# Side-chain choices in a minibinder for guanylate kinase

The target is a guanylate kinase from the bacterial candidate phyla, an enzyme that transfers phosphate from ATP to GMP.

Target sequence: MSNRGFLLILSSPSGGGKTTLCKMILENIKDTVYSISATTRERRSGEVDGKDYFFLTEDEFLKKEKEGFFAETAIVHGKRYGTPKSFLEDMVKKGKIVVMDIDVVGAMNIIKKYPNSVSIFIMPPSFQELENRLKRRSRDKDDDIKIRLENAKKEIEFSKHFKYTVINENLKDAFQKIKEIIENEKRRI

Starting minibinder, 64 residues: MRGRSGFSDPEAYRQLSEADLRKQYREFLREYRKGNEPLAPYILFKLGVLKRIYRKKQAERRAQ

Modelled complex:
């Protein structure tokens, strides 16, 4: 019987394929649970409260923040996001692997607060492939694509602060490497 | 399930009011002041992007 689980932090530059890998982990790896973030942005079509996010009003969010409810918070594009703290800590105590699909700023703050976390940066195989993926997902003007690419390059610089880097050229191979990381970390605890 | 993609969408910033852009700028300053050193160059980059968008929006308002 394992004593404790761990936090599993996934980050990637935009276009890195993180969301698909996150789903594969949750569907295929035992004892994994998802850390649902809270947000003040409006729910979009197809999103489910309590599944995709906990959708809060600004006042509800601020009250919970003052009460110490969140492990980390951020404002992204004018909307608030936060990670509920008790879920992380309770699930780790229960031997669960808590999958956190969060941005680089949130990730760096969680790594600082929880130094025993397992952090994986999902890397594209090249800058050209990063650019291609950004163009496929966007109908934006060329100037916006340049800004997105520059931002992604800055985010890639954080890979050296993550415990692991996984190159996502082939989805099945990337997932297999993540699975091996998880198995190795389970043996160390 | 949707992950948090971070701060990479310039159009999302352009859709913010001047007041909300100032709020976002203050939040990045708060993040900078936490002293998580690896984040500092990234935060400074984002502050520069926000400042440019804010000044352009301000100029457009004053011209109208």
């Amino acid at each position: 019987m394992s004593n404790r689980g761990f936090l599993l932090i996934l980050s990637s530059p935009s276009g890195g394929g993180k969301t698909t890998l996150c789903k594969m982990i949750l569907e295929n790896i035992k004892d994994t649970v998802y850390s649902i973030s809270a947000t003040t942005r409006e729910r979009r079509s197809g999103e489910v409260d309590g599944k995709d996010y906990f959708f809060l009003t600004e006042d509800e969010f601020l009250k919970k923040e003052k009460e110490g409810f969140f492990a980390e918070t951020a404002i992204v594009h004018g909307k608030r996001y936060g990670t509920p703290k008790s879920f992380l800590e309770d699930m780790v105590k229960k031997g669960k692997i808590v999958v956190m699909d969060i941005d680089v700023v949130g990730a760096m703050n969680i790594i600082k607060k929880y130094p025993n976390s397992v952090s994986i940066f999902i890397m594209p195989p090249s800058f050209q492939e990063l650019e291609n993926r950004l163009k496929r997902r966007s109908r934006d003007k060329d100037d916006d694509i340049k800004i997105r690419l520059e931002n992604a390059k800055k985010e890639i610089e954080f890979s050296k602060h993550f415990k692991y880097t996984v190159i996502n050229e082939n989805l099945k191979d990337a997932f297999q490497k993540i699975k091996e990381i998880i198995e190795n970390e389970k043996r160390r605890i | 399930m949707r992950g948090r993609s971070g701060f990479s969408d310039p159009e999302a910033y352009r859709q913010l009011s001047e007041a909300d852009l100032r709020k976002q700028y203050r939040e990045f300053l708060r993040e900078y002041r936490k002293g998580n050193e690896p984040l500092a160059p990234y935060i400074l980059f984002k502050l520069g992007v926000l400042k440019r968008i804010y000044r352009k929006k301000q100029a457009e308002r004053r011209a109208q």

The target's site spans a strand-and-loop region around Ile75 and His77, a helical surface bearing Val105, Met108 and Phe158, and a polar stretch from Asp144 to Glu155. The binder meets it with an N-terminal loop and three helices.

All structures and outcomes here are model predictions, untested by experiment. Each trial edits the reference, meaning the best design so far, and is compared with it.

## Trial 1: E31Y and Y42K

With E31Y and Y42K, the design is expected to be a much weaker binder. In the reference, helix 2's Glu31 lies against target Val105 and hydrogen-bonds to Asn109. Helix 3's Tyr42 covers target Val105, Lys154, Glu155 and Phe158, with hydrogen bonds to Asn151 and Glu155.

The variant cannot be placed reliably on the target. Lysine is plausibly a poor substitute for a broad ring, but the two edits cannot be separated. Both are discarded.

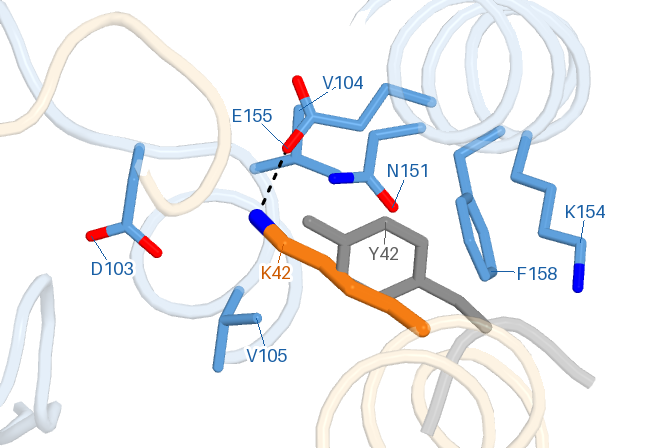
Y42K near target Val105, Glu155 and Phe158, with the old side chain gray, the new one orange and target residues blue. Throughout, dashed lines are the polar contacts of just the one model drawn; a bond that most other predictions lack is treated as absent in the text.

## Trial 2: R4K

R4K is expected to leave binding about unchanged. Arg4, in the binder's N-terminal loop, forms salt bridges with target Glu72 and Asp103 and rests on Tyr81. Lysine keeps the charge but finds no lasting partner, which suggests that these contacts need not come from position 4. The reference keeps arginine.

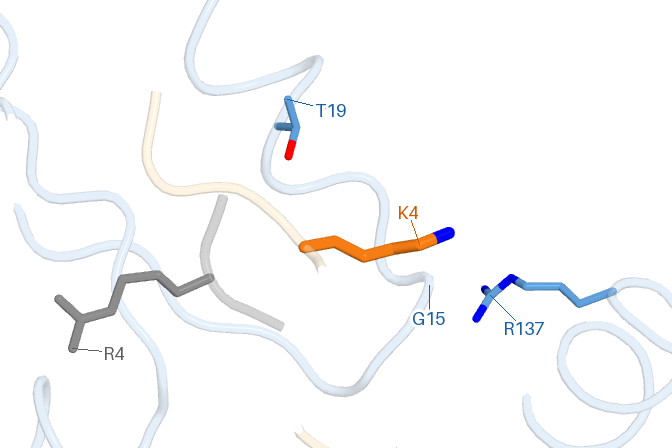
R4K, with the old binder laid onto the new pose, near target Gly15, Thr19 and Arg137.

## Trial 3: R14M

The R14M variant is expected to bind about as well as the reference. Helix 1 trades Arg14's salt bridge with target Asp144 for methionine packing against Asp144 and Ile147. Binder Glu11 also pairs with target Arg148. These gains may offset the lost bridge, and the edit is not adopted.

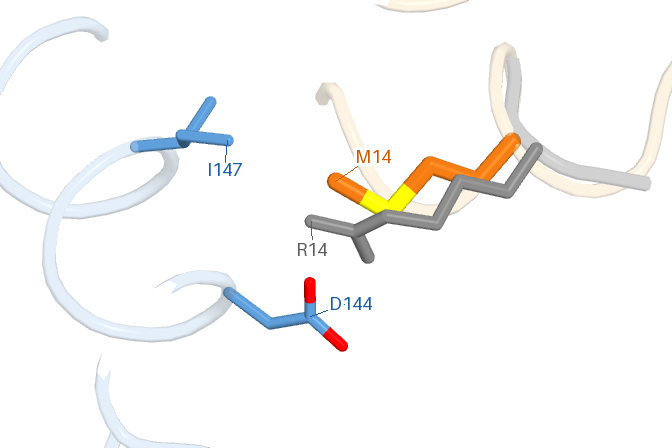
R14M beside target Asp144 and Ile147.

## Trial 4: M1F and Y13E

Together, M1F and Y13E give what is expected to be a weaker binder. The binder's terminal Met1 lies against target Lys23 and Tyr34, with a backbone hydrogen bond to Asp52. Helix 1's Tyr13 rests on target His77.

No dependable pose emerges for the variant. The bulkier terminus or the replacement of a ring by a carboxylate could be responsible, and neither edit is kept.

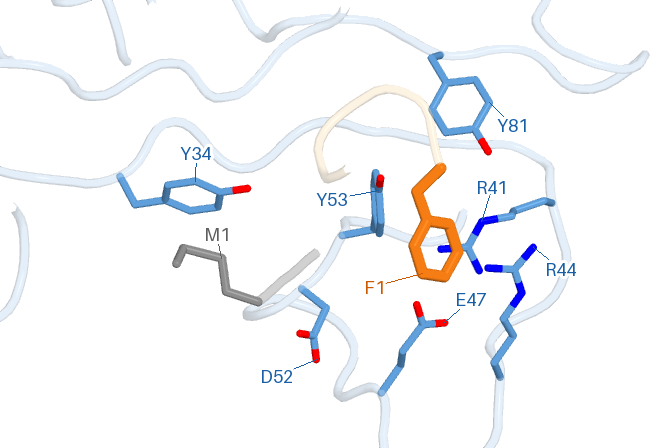
M1F, with the variant laid onto the earlier design's pose, near target Tyr34, Asp52 and Tyr53.

## Trial 5: L39P

A much weaker binder is expected from L39P. Leu39, on helix 3, fits against the target's hydrophobic Val105, Met108 and Phe158. With proline, the model finds no convincing placement. Proline has less reach and lacks a backbone NH, so it probably costs packing and may distort the helix. Leucine stays.

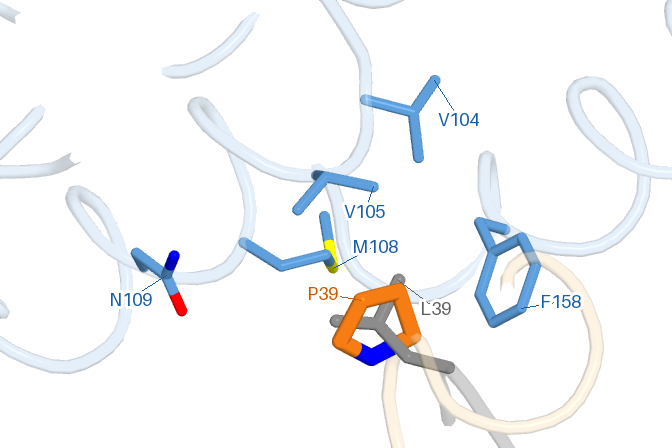
L39P facing target Val105, Met108 and Phe158.

## Trial 6: R4F

R4F is expected to make a stronger binder. The binder's loop gives up Arg4's contacts with target Glu72, Asp103 and Tyr81. Instead, Phe4 lies against target His77 and hydrogen-bonds to it through the backbone. Binder Asp9 also switches from target Arg148 to a hydrogen bond with His77.

Lysine here also lost the salt bridges but brought no predicted gain, so the benefit likely comes from engaging the histidine, whose flat ring suits an aromatic partner. This design becomes the reference.

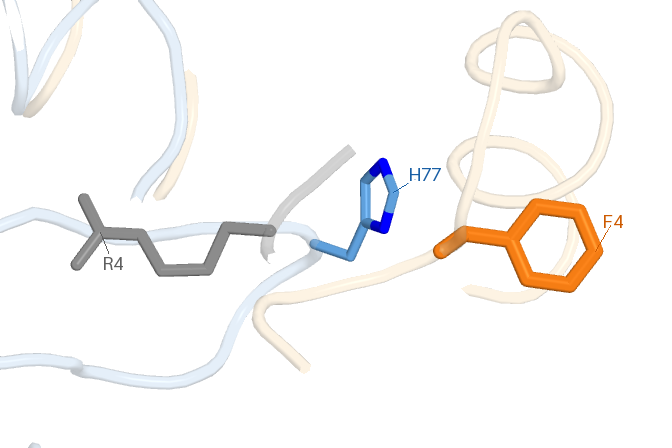
R4F and target His77, with the old binder laid onto the new pose.

## Trial 7: E27V

The design carrying E27V is expected to be a far weaker binder. Both glutamate and valine at this helix 2 position touch target Ile75, so the contacts do not explain the drop. Valine's short, β-branched side chain is generally unfavorable in helices, which is one possible cause. The edit is dropped.

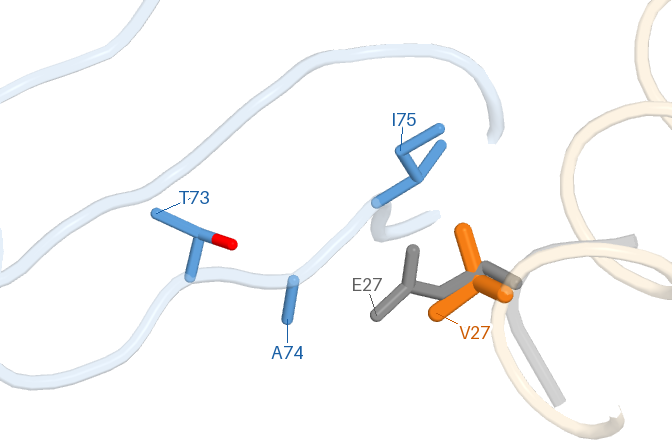
E27V beside target Thr73, Ala74 and Ile75.

## Trial 8: Y42D

Y42D is expected to weaken binding greatly. In the reference, binder Tyr42 spreads over target Val104, Val105, Glu155 and Phe158 and hydrogen-bonds to Glu155. The aspartate variant has no trustworthy pose.

A short carboxylate probably cannot cover this largely nonpolar patch and may be repelled by target Glu155. Here the tyrosine is replaced alone, which supports the suspicion from trial 1 that its ring matters. It is retained.

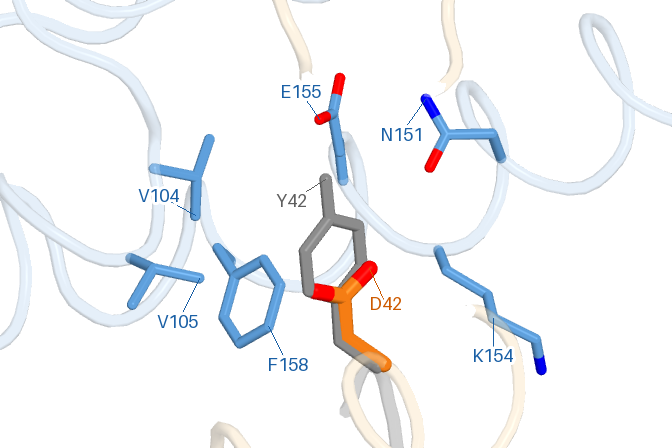
Y42D among target Val104, Val105, Glu155 and Phe158.

## Trial 9: R2Y and R30L

Combining R2Y with R30L is expected to yield a weaker binder. In the current reference, the binder's Arg2 holds the salt bridges to target Glu72 and Asp103. It also hydrogen-bonds to Ser37 and Thr83 and lies against Tyr81 and Ile102. Tyrosine preserves only a backbone hydrogen bond to target Tyr53.

On helix 2, Arg30 merely grazes the target, and leucine makes no persistent contact. Losing the arginine from the acidic pocket is the likelier cause, though it is not tested alone. Neither edit carries forward.

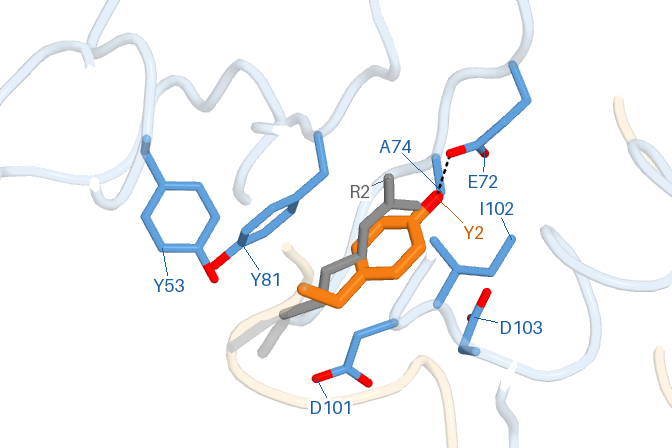
R2Y near target Tyr53, Glu72, Tyr81 and Asp103.

## Trial 10: N36R

With N36R, a weaker binder is expected. Asn36, in the loop between binder helices 2 and 3, hydrogen-bonds to target Asn109 and the backbone of Met108. Arginine keeps the Asn109 bond but brings positive charge near target Lys112, and the pose shifts. Repulsion may contribute, and the edit is set aside.

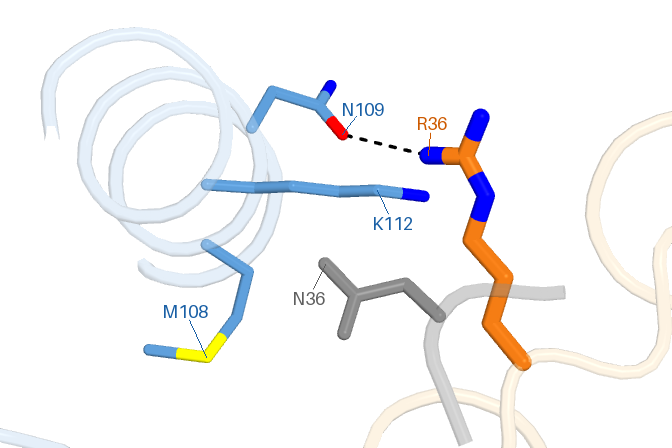
N36R beside target Met108, Asn109 and Lys112.

## Trial 11: K23L

The K23L variant is expected to be a stronger binder. Helix 2's Lys23 forms a salt bridge with target Glu58 but sits close to the like-charged Arg80. Leucine instead settles against target Ile75, and binder Gly3 gains a backbone hydrogen bond to target Arg44.

Nonpolar packing and relief from repulsion apparently outweigh the lost bridge. K23L joins R4F in the reference.

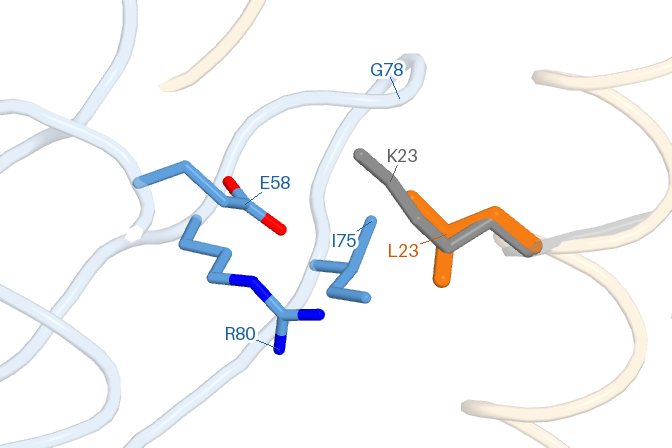
K23L with target Glu58, Ile75 and Arg80.

## Trial 12: K46R

K46R is expected to produce a much weaker binder. Lys46, on helix 3, hydrogen-bonds to target Asn151, whereas arginine only brushes Val105, Asn151 and Glu155. Binder Gly3 also loses its backbone bonds to target Arg44 and Tyr81. The charge is unchanged, so the larger guanidinium group may simply fit poorly. Lysine remains.

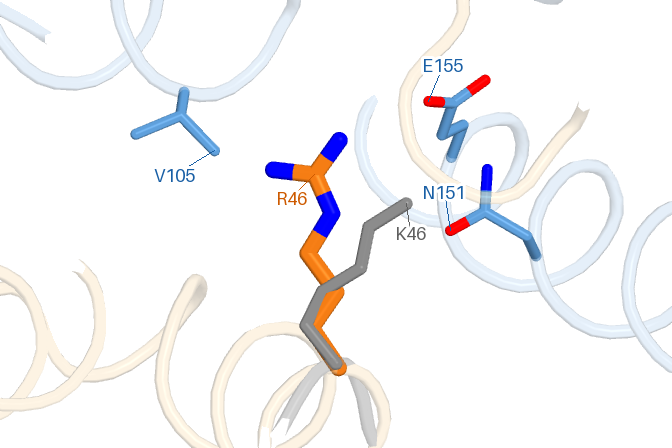
K46R near target Val105, Asn151 and Glu155.

## Trial 13: L23F and E31I

The pair L23F and E31I, both on helix 2, is expected to give a far weaker binder. Phe23 keeps leucine's contact with target Ile75 and extends to Gly78 and Arg80. Ile31 loses glutamate's hydrogen bond to target Asn109 and scarcely reaches Val105.

The ring may crowd its neighbors, or the isoleucine may loosen this edge of the interface. The trial cannot distinguish these, and both edits are dropped.

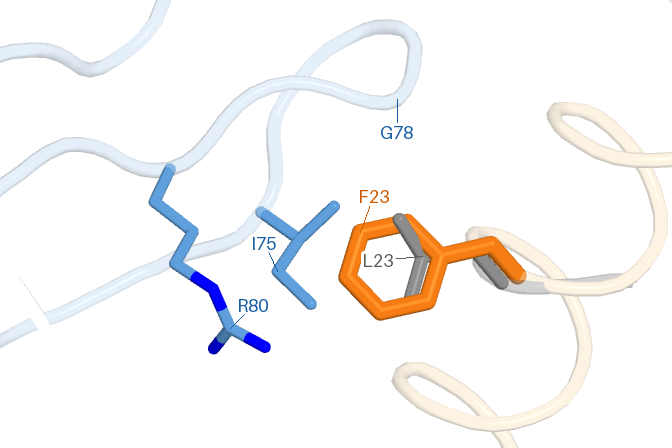
L23F against target Ile75, Gly78 and Arg80.

## Trial 14: G35M

A far weaker binder is expected with G35M. Gly35, in the binder's loop after helix 2, hardly meets target Lys112, and methionine finds no stable contact. Direct contacts thus explain little, although the distant Arg2 and Gly3 of the binder lose hydrogen bonds to the target. The turn may need backbone angles that glycine adopts most easily. Glycine is kept.

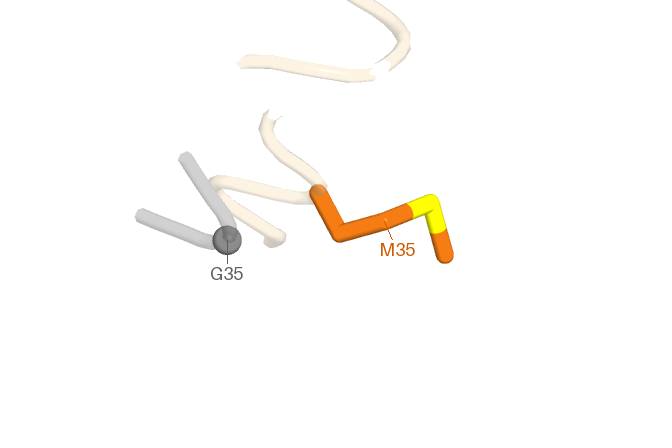
G35M, with no target residue close enough to be drawn.

## Trial 15: E11Q and N36Y

E11Q with N36Y is expected to be neither a stronger nor a weaker binder. On helix 1, Glu11 only skims target Asp144, while neutral glutamine touches and hydrogen-bonds to Asp140. In the binder's loop, Tyr36 gives up asparagine's hydrogen bonds but lies against target Met108 and Lys112.

Both edits may be harmless, or their effects may cancel. The reference is unchanged.

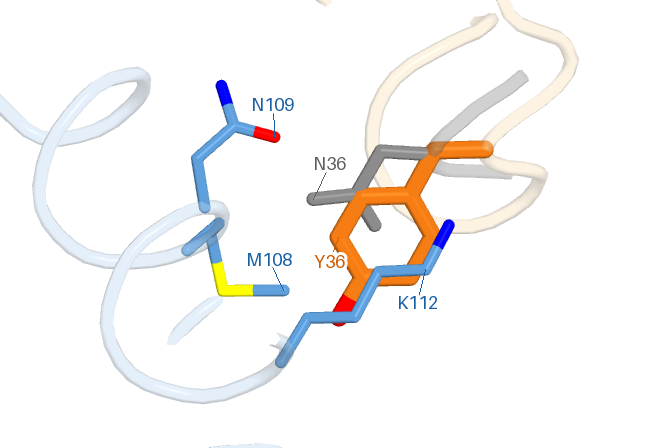
N36Y beside target Met108, Asn109 and Lys112.

## Trial 16: N36Q

N36Q is expected to be a much weaker binder. Although only one methylene longer, binder Gln36 loses asparagine's hydrogen bonds to target Met108 and Asn109 and its packing on Lys112. The pose shifts, and binder Arg2 loses its salt bridge to target Asp103.

Tyrosine also lacked those hydrogen bonds but offered packing in their place. Glutamine offers neither, which may explain the difference. Asparagine stays.

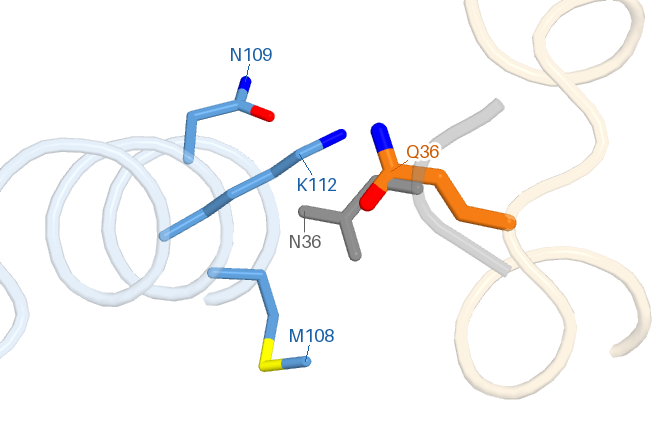
N36Q near target Met108, Asn109 and Lys112.

## Trial 17: D9S

With D9S, the design is expected to be a far weaker binder. Helix 1's Asp9 hydrogen-bonds to target His77, while serine makes only a glancing contact with Arg148. The backbone bonds from binder Gly3 and Phe4 to the target disappear too. This suggests that the aspartate helps position the N-terminal loop, and it is retained.

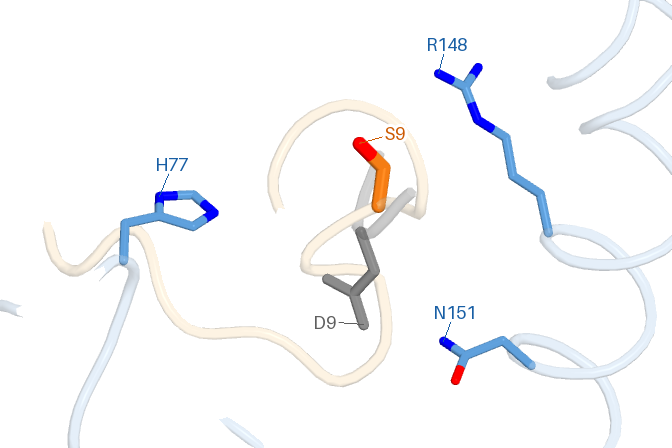
D9S with target His77, Arg148 and Asn151.

## Trial 18: L16M and E27F

L16M together with E27F is expected to make a stronger binder. In the loop after helix 1, Met16 keeps leucine's contact with target His77 but not with Gly78. On helix 2, Phe27 covers target Ala74 as well as the Ile75 that glutamate touched. Binder Gln24 gains contact with target Val76, while binder Asn36 loses its hydrogen bond to target Asn109.

A large ring may cover this nonpolar strand surface in a way that valine could not, but neither edit can be credited alone. Both are kept.

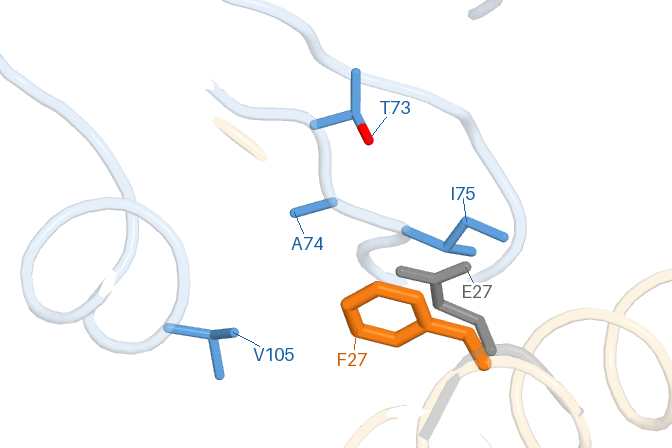
E27F near target Thr73, Ala74, Ile75 and Val105.

## What the predictions favor

The best design carries R4F, L16M, K23L and E27F. Its interface is modelled with confidence, and it is expected to be a much stronger binder than the starting design.

Final sequence: MRGFSGFSDPEAYRQMSEADLRLQYRFFLREYRKGNEPLAPYILFKLGVLKRIYRKKQAERRAQ

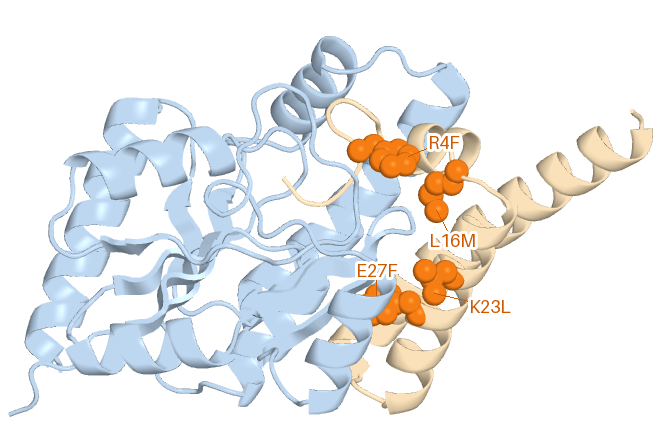
The final complex, with the target pale blue, the binder pale orange and side chains that differ from the start shown as orange spheres.

The predictions favor nonpolar coverage of two target patches. Around Ile75 and His77, the binder does best with an aromatic residue at position 4, leucine at 23, and the jointly tested Met16 and Phe27. Against target Val105, Met108 and Phe158, it relies on its own Leu39 and the ring of Tyr42.

The favored polar contacts are specific. Binder Arg2 occupies the acidic pocket at target Glu72 and Asp103, binder Asp9 bonds to target His77, and binder Lys46 bonds to target Asn151. The binder's loop before helix 3 is best left with Gly35 and Asn36, though tyrosine at 36 is tolerated alongside E11Q.

The predictions argue against proline at binder position 39, charged replacements at 42, valine at 27, and positive charge beside target Arg80 or Lys112. Even conservative edits such as K46R and N36Q are expected to cost a great deal, so a side chain needs the appropriate length and shape as well as the appropriate chemistry.